User: An isoleucine in a loop lies at the center of this site on the target, a 4-fold beta flower domain-containing protein. How does the starting minibinder meet it?

Target: MLTFYDKNGKPIAYLDDDNESIFLYNGSPVAWLSDDTVYSYSGKVLGWFQDGWIRDLNGNCVFFSDNASGGPAKPAKQAKPARGAKSARPAKGARHARPAKSAKSVSWSILSNDSFFK

Starting binder: SDIFQTPEFRELQERFVRIMRRFKGAALAAKAERLLRAGDEDASIQLLQFAYDNRAAVRTDPVAFRLLERFVDRVQQ

Co-folded model of the target and the binder:
């Protein structure tokens, strides 16, 4: 399990033990990881997982993991809440075409909260 | 989604282009202007991110800064 923290150090989501499914801490399934690409369940490309960062499509840093490097200064991590009971994952929609990867930015994304997954 | 199709967002875009021309030079102002002209949702998110990254300059215009804060808050809802 790998926790994703926002720009305030708040735990927002985690990568499950299958190394694929991404859940909010309330147990809602929100995304899935294929190689370095983060997909919504509708198949929309949300961003990238690179160097321990989840990045938006423009390369800005959305969430950090414990091993994140090459981004903005990481804030102090807030305490992790208990994980809520997982809801059933939806069927994966057909993957949309991936855009070209933007250069890795050292800036925080304005999408650095749970709205990233919407 | 409709938040970017408002007169208030247009005002932020226009003020931000002027701020970038004044403080950051022609190349960065042209980037802001291209994003304004493209006008689709992705370009609007990119412009908002660009303004956020330059918020120290945006603070010199209190109207623009208040609009920036409002729209950043809206995309985070």
């Amino acid at each position: 399990m790998l926790t994703f923290y926002d720009k305030n150090g708040k735990p927002i989501a985690y990568l499950d033990d299958d190394n694929e499914s991404i859940f909010l801490y309330n147990g809602s399934p929100v995304a899935w990881l294929s190689d370095d690409t983060v997909y919504s369940y509708s198949g929309k490309v949300l961003g990238w997982f690179q160097d321990g960062w989840i990045r938006d499509l423009n390369g800005n840093c959305v969430f950090f993991s414990d091993n994140a490097s090459g981004g903005p200064a990481k804030p102090a991590k807030q305490a992790k809440p208990a994980r809520g009971a997982k809801s059933a994952r939806p069927a994966k929609g057909a993957r949309h075409a991936r855009p070209a990867k933007s250069a890795k930015s050292v800036s925080w994304s304005i999408l650095s909260n749970d709205s990233f997954f919407k | 989604s409709d938040i970017f199709q408002t007169p208030e967002f247009r005002e932020l875009q226009e003020r931000f282009v002027r701020i970038m021309r004044r403080f950051k030079g022609a190349a960065l102002a042209a980037k802001a202007e291209r994003l304004l002209r493209a006008g689709d949702e992705d370009a609007s998110i990119q412009l908002l991110q660009f303004a956020y990254d330059n918020r120290a300059a945006v603070r010199t215009d209190p109207v623009a800064f208040r609009l920036l804060e409002r729209f950043v808050d809206r995309v985070q809802q």

Reply: All structures and binding outcomes here come from computation, and none is measured. That residue, target Ile110, is surrounded by binder Leu48, Gln49 and Tyr52 from helix 3 and Val72 and Val75 from helix 4. Binder Gln49 and Gln76 hydrogen bond to its backbone. Each candidate is compared with the parent sequence, meaning the best design so far.

User: What happens with binder Ala38 to Gln and Ile45 to Leu?

Reply: Predicted binding is essentially unchanged, so the parent sequence stays. Position 38, in helix 2, has no lasting target contact with either side chain. In helix 3, Leu45 rests against target Ile110, which Ile45 only grazes, but the closer fit brings no evident benefit.

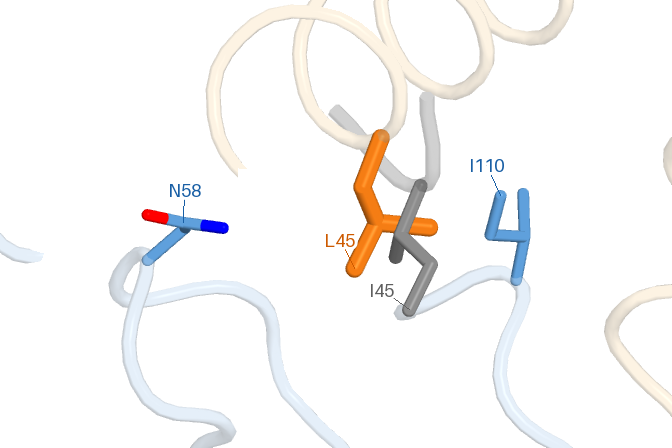
Ile45 to Leu near target Asn58 and Ile110, with the old side chain gray, the new one orange and target residues blue. Throughout, dashed lines are the polar contacts of just the one model drawn; some don't hold up in repeat predictions, and the text doesn't count them.

User: And Asp42 to Ile with Val75 to Ala?

Reply: This pair is predicted to weaken binding. In the parent sequence, Asp42 brushes target Asn58, while Val75 lies against target Ile110 and Leu111. The candidate cannot be placed reliably, so its contacts are unknown. Alanine may cover those hydrophobic residues too poorly, though either replacement could be responsible.

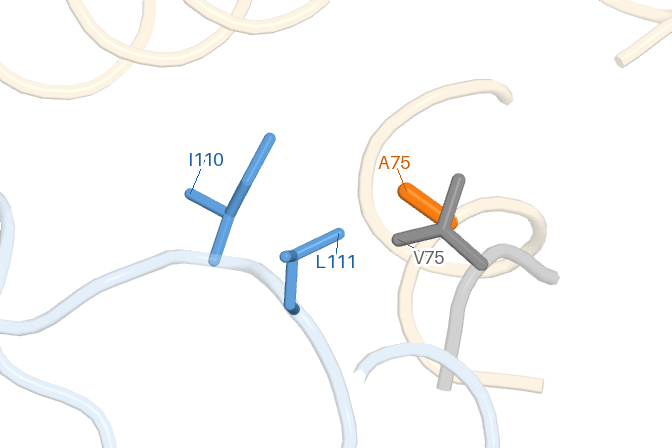
Val75 to Ala beside target Ile110 and Leu111.

User: What about Gln49 to Phe?

Reply: Predicted binding is reduced. Gln49 fits against target Asn60, Ser109 and Ile110 and hydrogen bonds to the backbone of Trp108 and Ile110. No dependable arrangement emerges with phenylalanine, whose ring cannot supply those bonds.

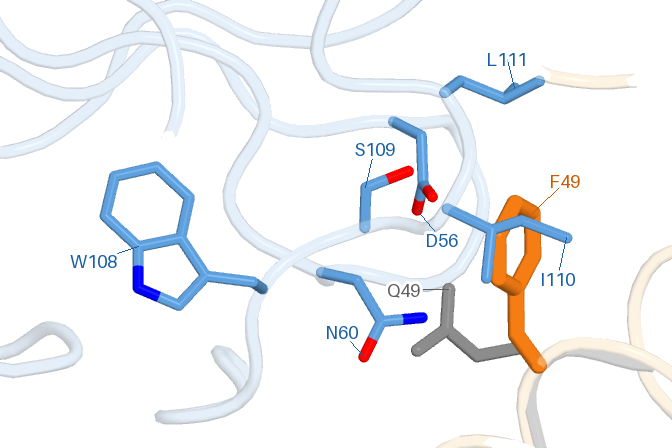
Gln49 to Phe, overlaid on the parent pose, near target Asn60, Trp108 and Ile110.

User: How does Gln49 to Leu fare?

Reply: It is also predicted to be damaging, and its position on the target is uncertain. Leucine is much closer to glutamine in size, so the two results suggest that the missing amide, more than added bulk, is the problem.

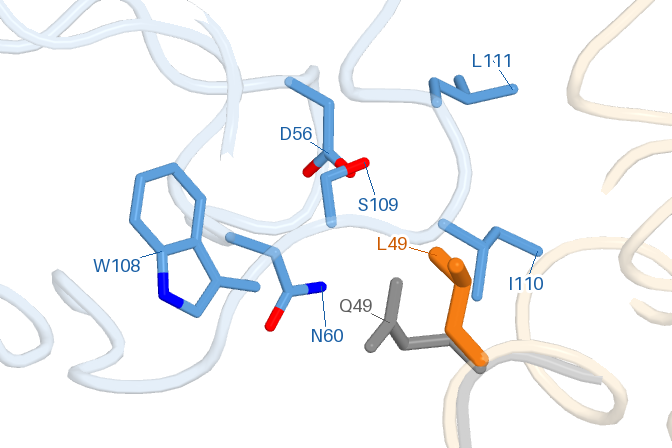
Gln49 to Leu, overlaid on the parent pose, near target Asn60, Trp108 and Ile110.

User: What do Val75 to Asp and Gln77 to Phe do?

Reply: They give a predicted loss, with no clear bound arrangement. Aspartate would put a charge where valine meets target Ile110 and Leu111, which is probably costly. The terminal Gln77 bonds to target Lys118 through its own backbone, so that contact says little about which side chain belongs there.

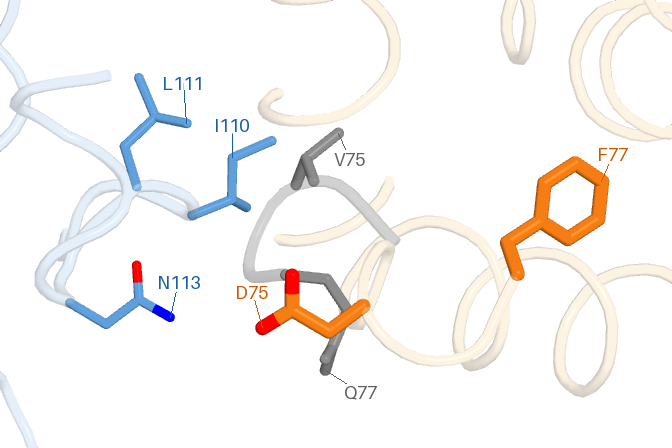
Val75 to Asp and Gln77 to Phe, overlaid on the parent pose, near target Ile110, Leu111 and Asn113.

User: And Leu48 to Val with Asp53 to Gln?

Reply: These are predicted to impair binding. Leu48 helps enclose target Ile110, whereas Asp53 only skims target Ser107. The new contacts are unresolved. The shorter valine may fall short of Ile110 and is less suited to a helix, but its effect is not isolated.

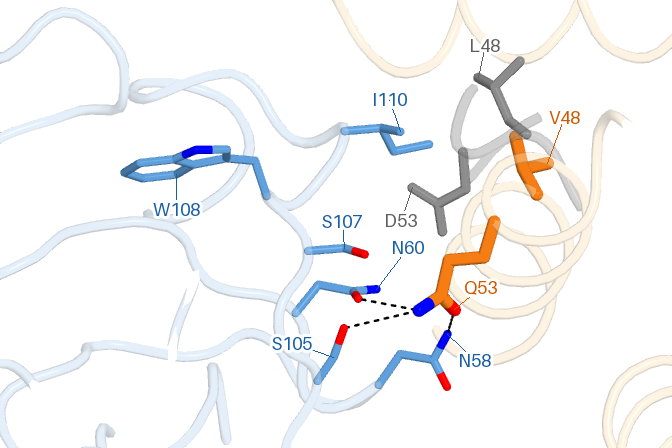
Leu48 to Val and Asp53 to Gln near target Ser107, Trp108 and Ile110.

User: What is the outcome for Tyr52 to Arg?

Reply: Weaker binding is predicted. Tyr52 offers target Ile110 a broad aromatic side chain to lean on. The candidate has no trustworthy placement, and a flexible, charged arginine plausibly makes a poorer wall around the isoleucine.

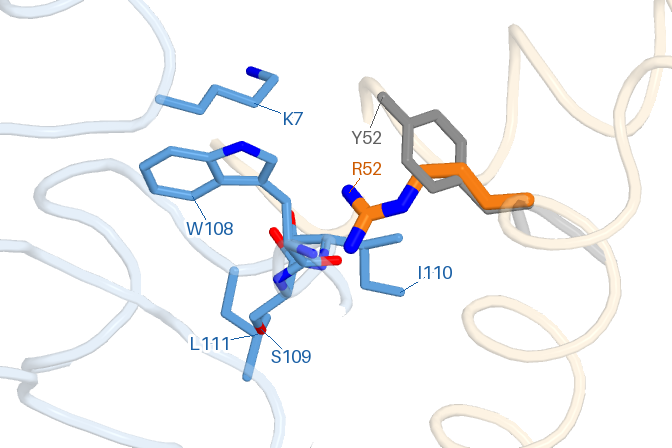
Tyr52 to Arg, overlaid on the parent pose, near target Trp108, Ser109 and Ile110.

User: How about Leu48 to Val with Asp53 to Pro?

Reply: Predicted binding is reduced, and the complex is ill defined. Besides shortening the side chain next to target Ile110, this puts proline near target Ser107, where it could distort binder helix 3. Both candidates containing Val48 lose ground, which casts suspicion on valine without proving it responsible.

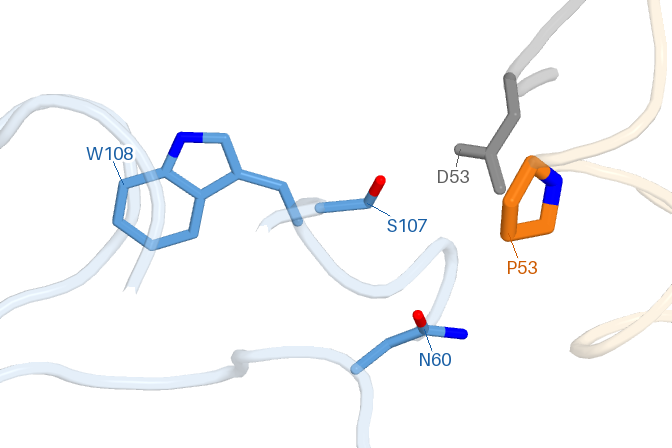
Asp53 to Pro near target Asn60, Ser107 and Trp108.

User: And Asp42 to Arg with Asp53 to His?

Reply: The combination is predicted to be damaging. The aspartates make only glancing contact with target Asn58 and Ser107, respectively, and their replacements cannot be located with confidence. The contacts do not explain this result.

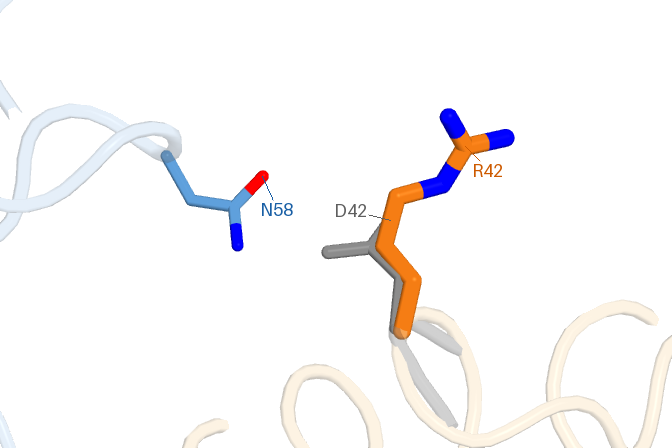
Asp42 to Arg, overlaid on the parent pose, beside target Asn58.

User: What follows from Gln46 to Leu and Val75 to Arg?

Reply: They bring a predicted loss, so the starting design remains the parent sequence. Leucine removes a polar neighbor of target Asn58, and arginine brings bulk and charge to the position facing target Ile110 and Leu111. Either could hurt, and there is no reliable structure to help separate them.

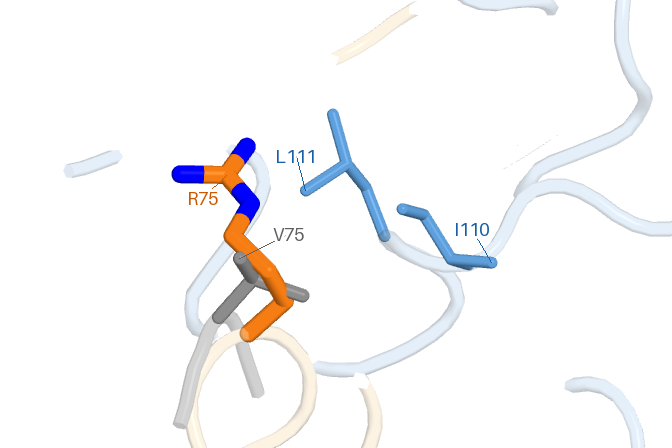
Val75 to Arg, overlaid on the parent pose, beside target Ile110 and Leu111.

User: What about Gln76 to Asn?

Reply: This is predicted to strengthen binding greatly, and the candidate becomes the parent sequence. Gln76 bonds to the backbone of target Ile110 and contacts Asn113. Asn76 keeps the Ile110 bond, nestles against target Leu111 and Ser112, and hydrogen bonds to the Ser112 backbone and to the Ser112 and Ser115 side chains. Being one methylene shorter apparently sets the amide where this stretch can engage it more fully. Elsewhere, binder Asp53 gains a hydrogen bond to target Ser107, while binder Val75 loses its backbone bond to Ser115.

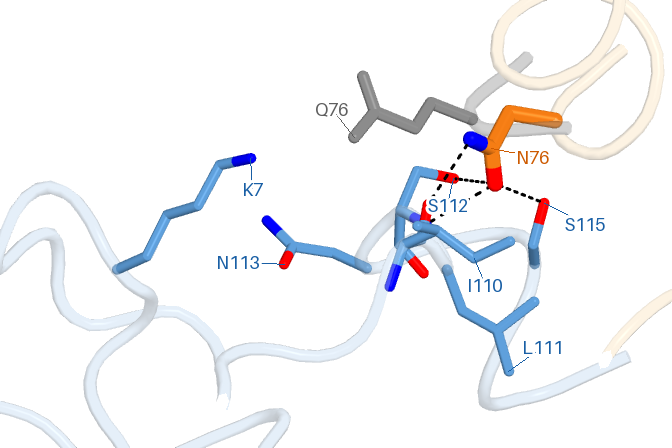
Gln76 to Asn among target Ile110, Leu111, Ser112, Asn113 and Ser115.

User: How does Asp42 to Leu fare?

Reply: It is predicted to be advantageous and is carried forward. Asp42 has no persistent target contact in the current parent sequence. Leu42 settles against target Leu57 and Asn58, and its backbone hydrogen bonds to Asn58. A nonpolar side chain suits Leu57 and probably gives helix 3 another foothold, although binder Val72 loses contact with target Ile110.

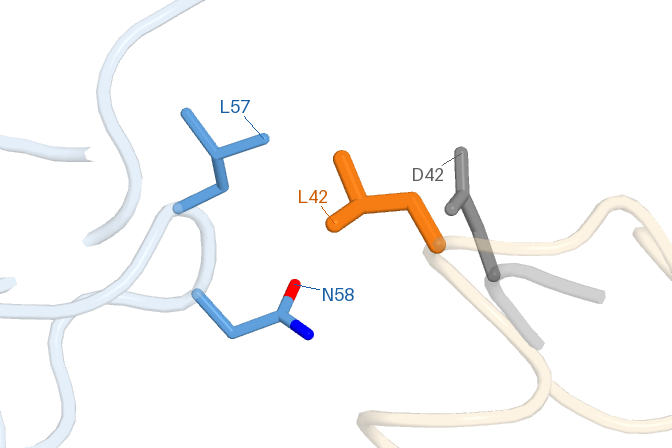
Asp42 to Leu beside target Leu57 and Asn58.

User: And Leu48 to Lys?

Reply: Predicted binding is sharply reduced. Leu48 presses on target Ile110, and no convincing complex forms with lysine. Burying a charged amine beside that hydrocarbon is the likely difficulty.

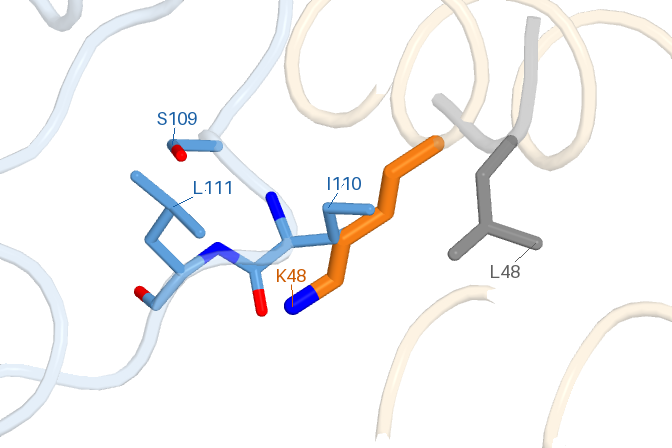
Leu48 to Lys, overlaid on the parent pose, near target Ser109, Ile110 and Leu111.

User: What does Asn76 to Trp do?

Reply: It produces a large predicted loss, leaving the binder's placement in doubt. The bulky indole probably neither fits against target Leu111 and Ser112 nor reproduces asparagine's hydrogen bonds to Ile110, Ser112 and Ser115.

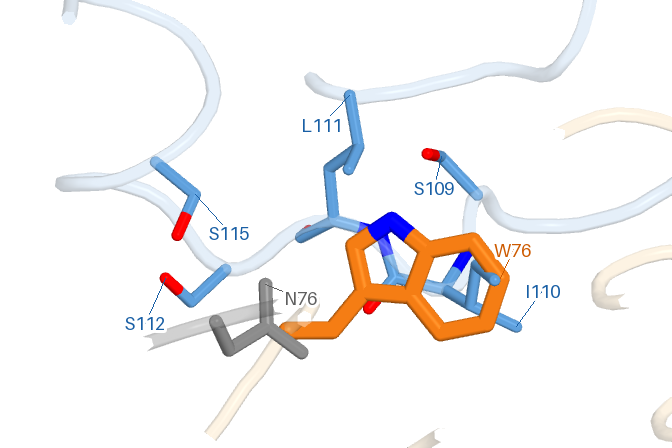
Asn76 to Trp, overlaid on the parent pose, near target Ile110, Leu111, Ser112 and Ser115.

User: And Asn76 to Gln?

Reply: The reversal is predicted to impair binding severely. Glutamine still bonds to the backbone of target Ile110 and touches Ser112, but the Leu111 packing and the amide's bonds to Ser112 and Ser115 disappear. Backbone bonds from binder Gln76 to Ser112 and binder Val75 to Ser115 evidently do not compensate. Since both residues carry an amide, reach seems decisive.

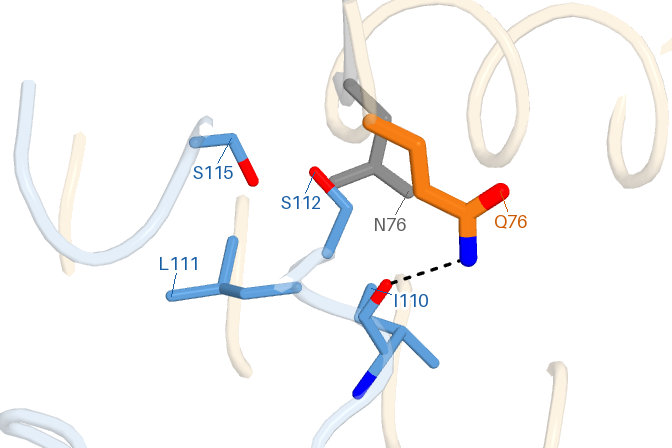
Asn76 to Gln among target Ile110, Leu111, Ser112 and Ser115.

User: What happens with Leu12 to Phe and Ile45 to Leu?

Reply: Predicted binding is improved, and both enter the parent sequence. Position 12, in helix 1, makes no sustained target contact before or after, and position 45 only grazes target Asn58 and Ile110 either way. Binder Leu42 trades its packing against target Asn58 for Pro99. These small shifts do not clearly explain the gain, and neither replacement can take the credit alone.

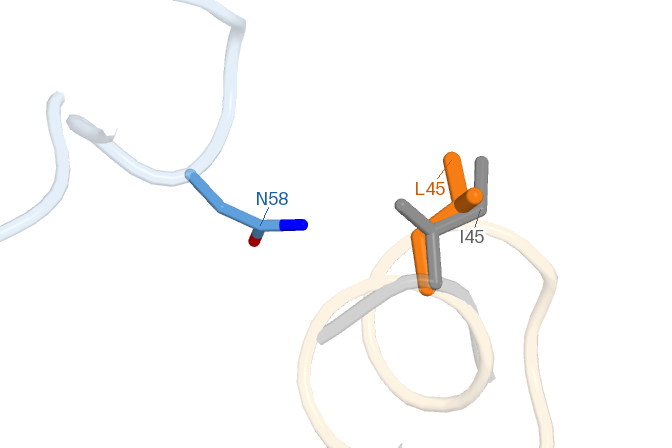
Ile45 to Leu beside target Asn58.

User: How about Tyr52 to Ile with Asp53 to Phe?

Reply: They are predicted to weaken binding markedly, so neither is kept. They remove both the ring against target Ile110 and the carboxylate that bonds to target Ser107. Either could matter, and the new contacts cannot be established.

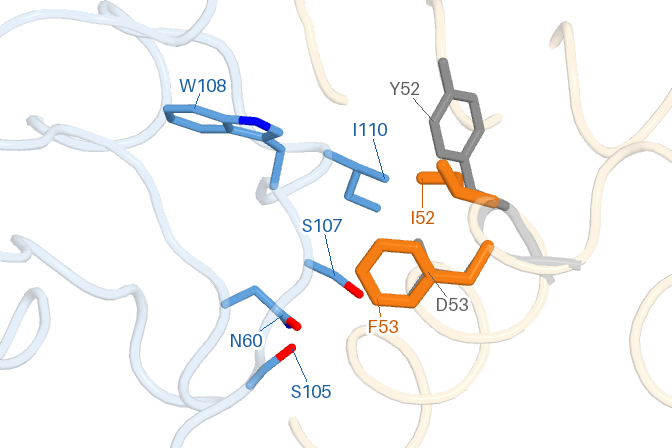
Tyr52 to Ile and Asp53 to Phe, overlaid on the parent pose, near target Ser107, Trp108 and Ile110.

User: Which design is best overall, and what does this target want from a binder?

Reply: The best carries Leu12 to Phe, Asp42 to Leu, Ile45 to Leu and Gln76 to Asn. Its interface is confidently modelled, and its predicted binding is far better than that of the starting design.

Final binder: SDIFQTPEFREFQERFVRIMRRFKGAALAAKAERLLRAGDELASLQLLQFAYDNRAAVRTDPVAFRLLERFVDRVNQ

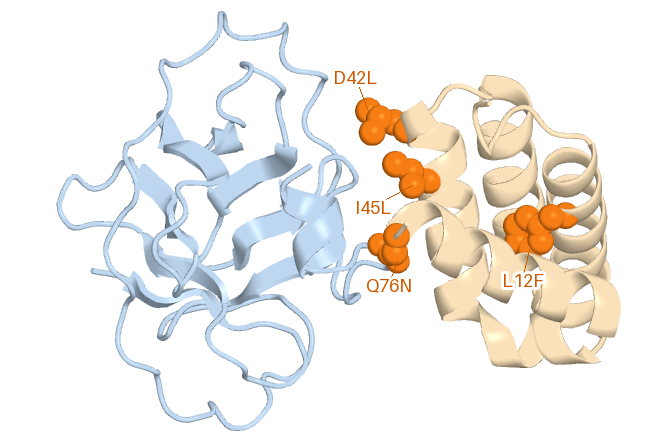
The whole final complex, with the target pale blue, the binder pale orange and side chains that differ from the start as orange spheres.

The predictions favor a hydrophobic enclosure for target Ile110, built from leucine at binder position 48 and tyrosine at 52, with amides bonding to the nearby target backbone. Glutamine suits position 49, while 76 calls for the shorter asparagine, which also engages target Ser112 and Ser115. At the edges, they favor leucine at 42 against target Leu57 and Pro99. Binder Gln46 and Asp53 supply hydrogen bonds to target Asn60 and Ser107, though neither is varied alone.

The predictions disfavor lysine at 48, arginine at 52, hydrophobic replacements at 49 and larger side chains at 76. Shrinking Val75 or giving it a charge also looks unfavorable, but that evidence comes only from paired replacements in the starting design.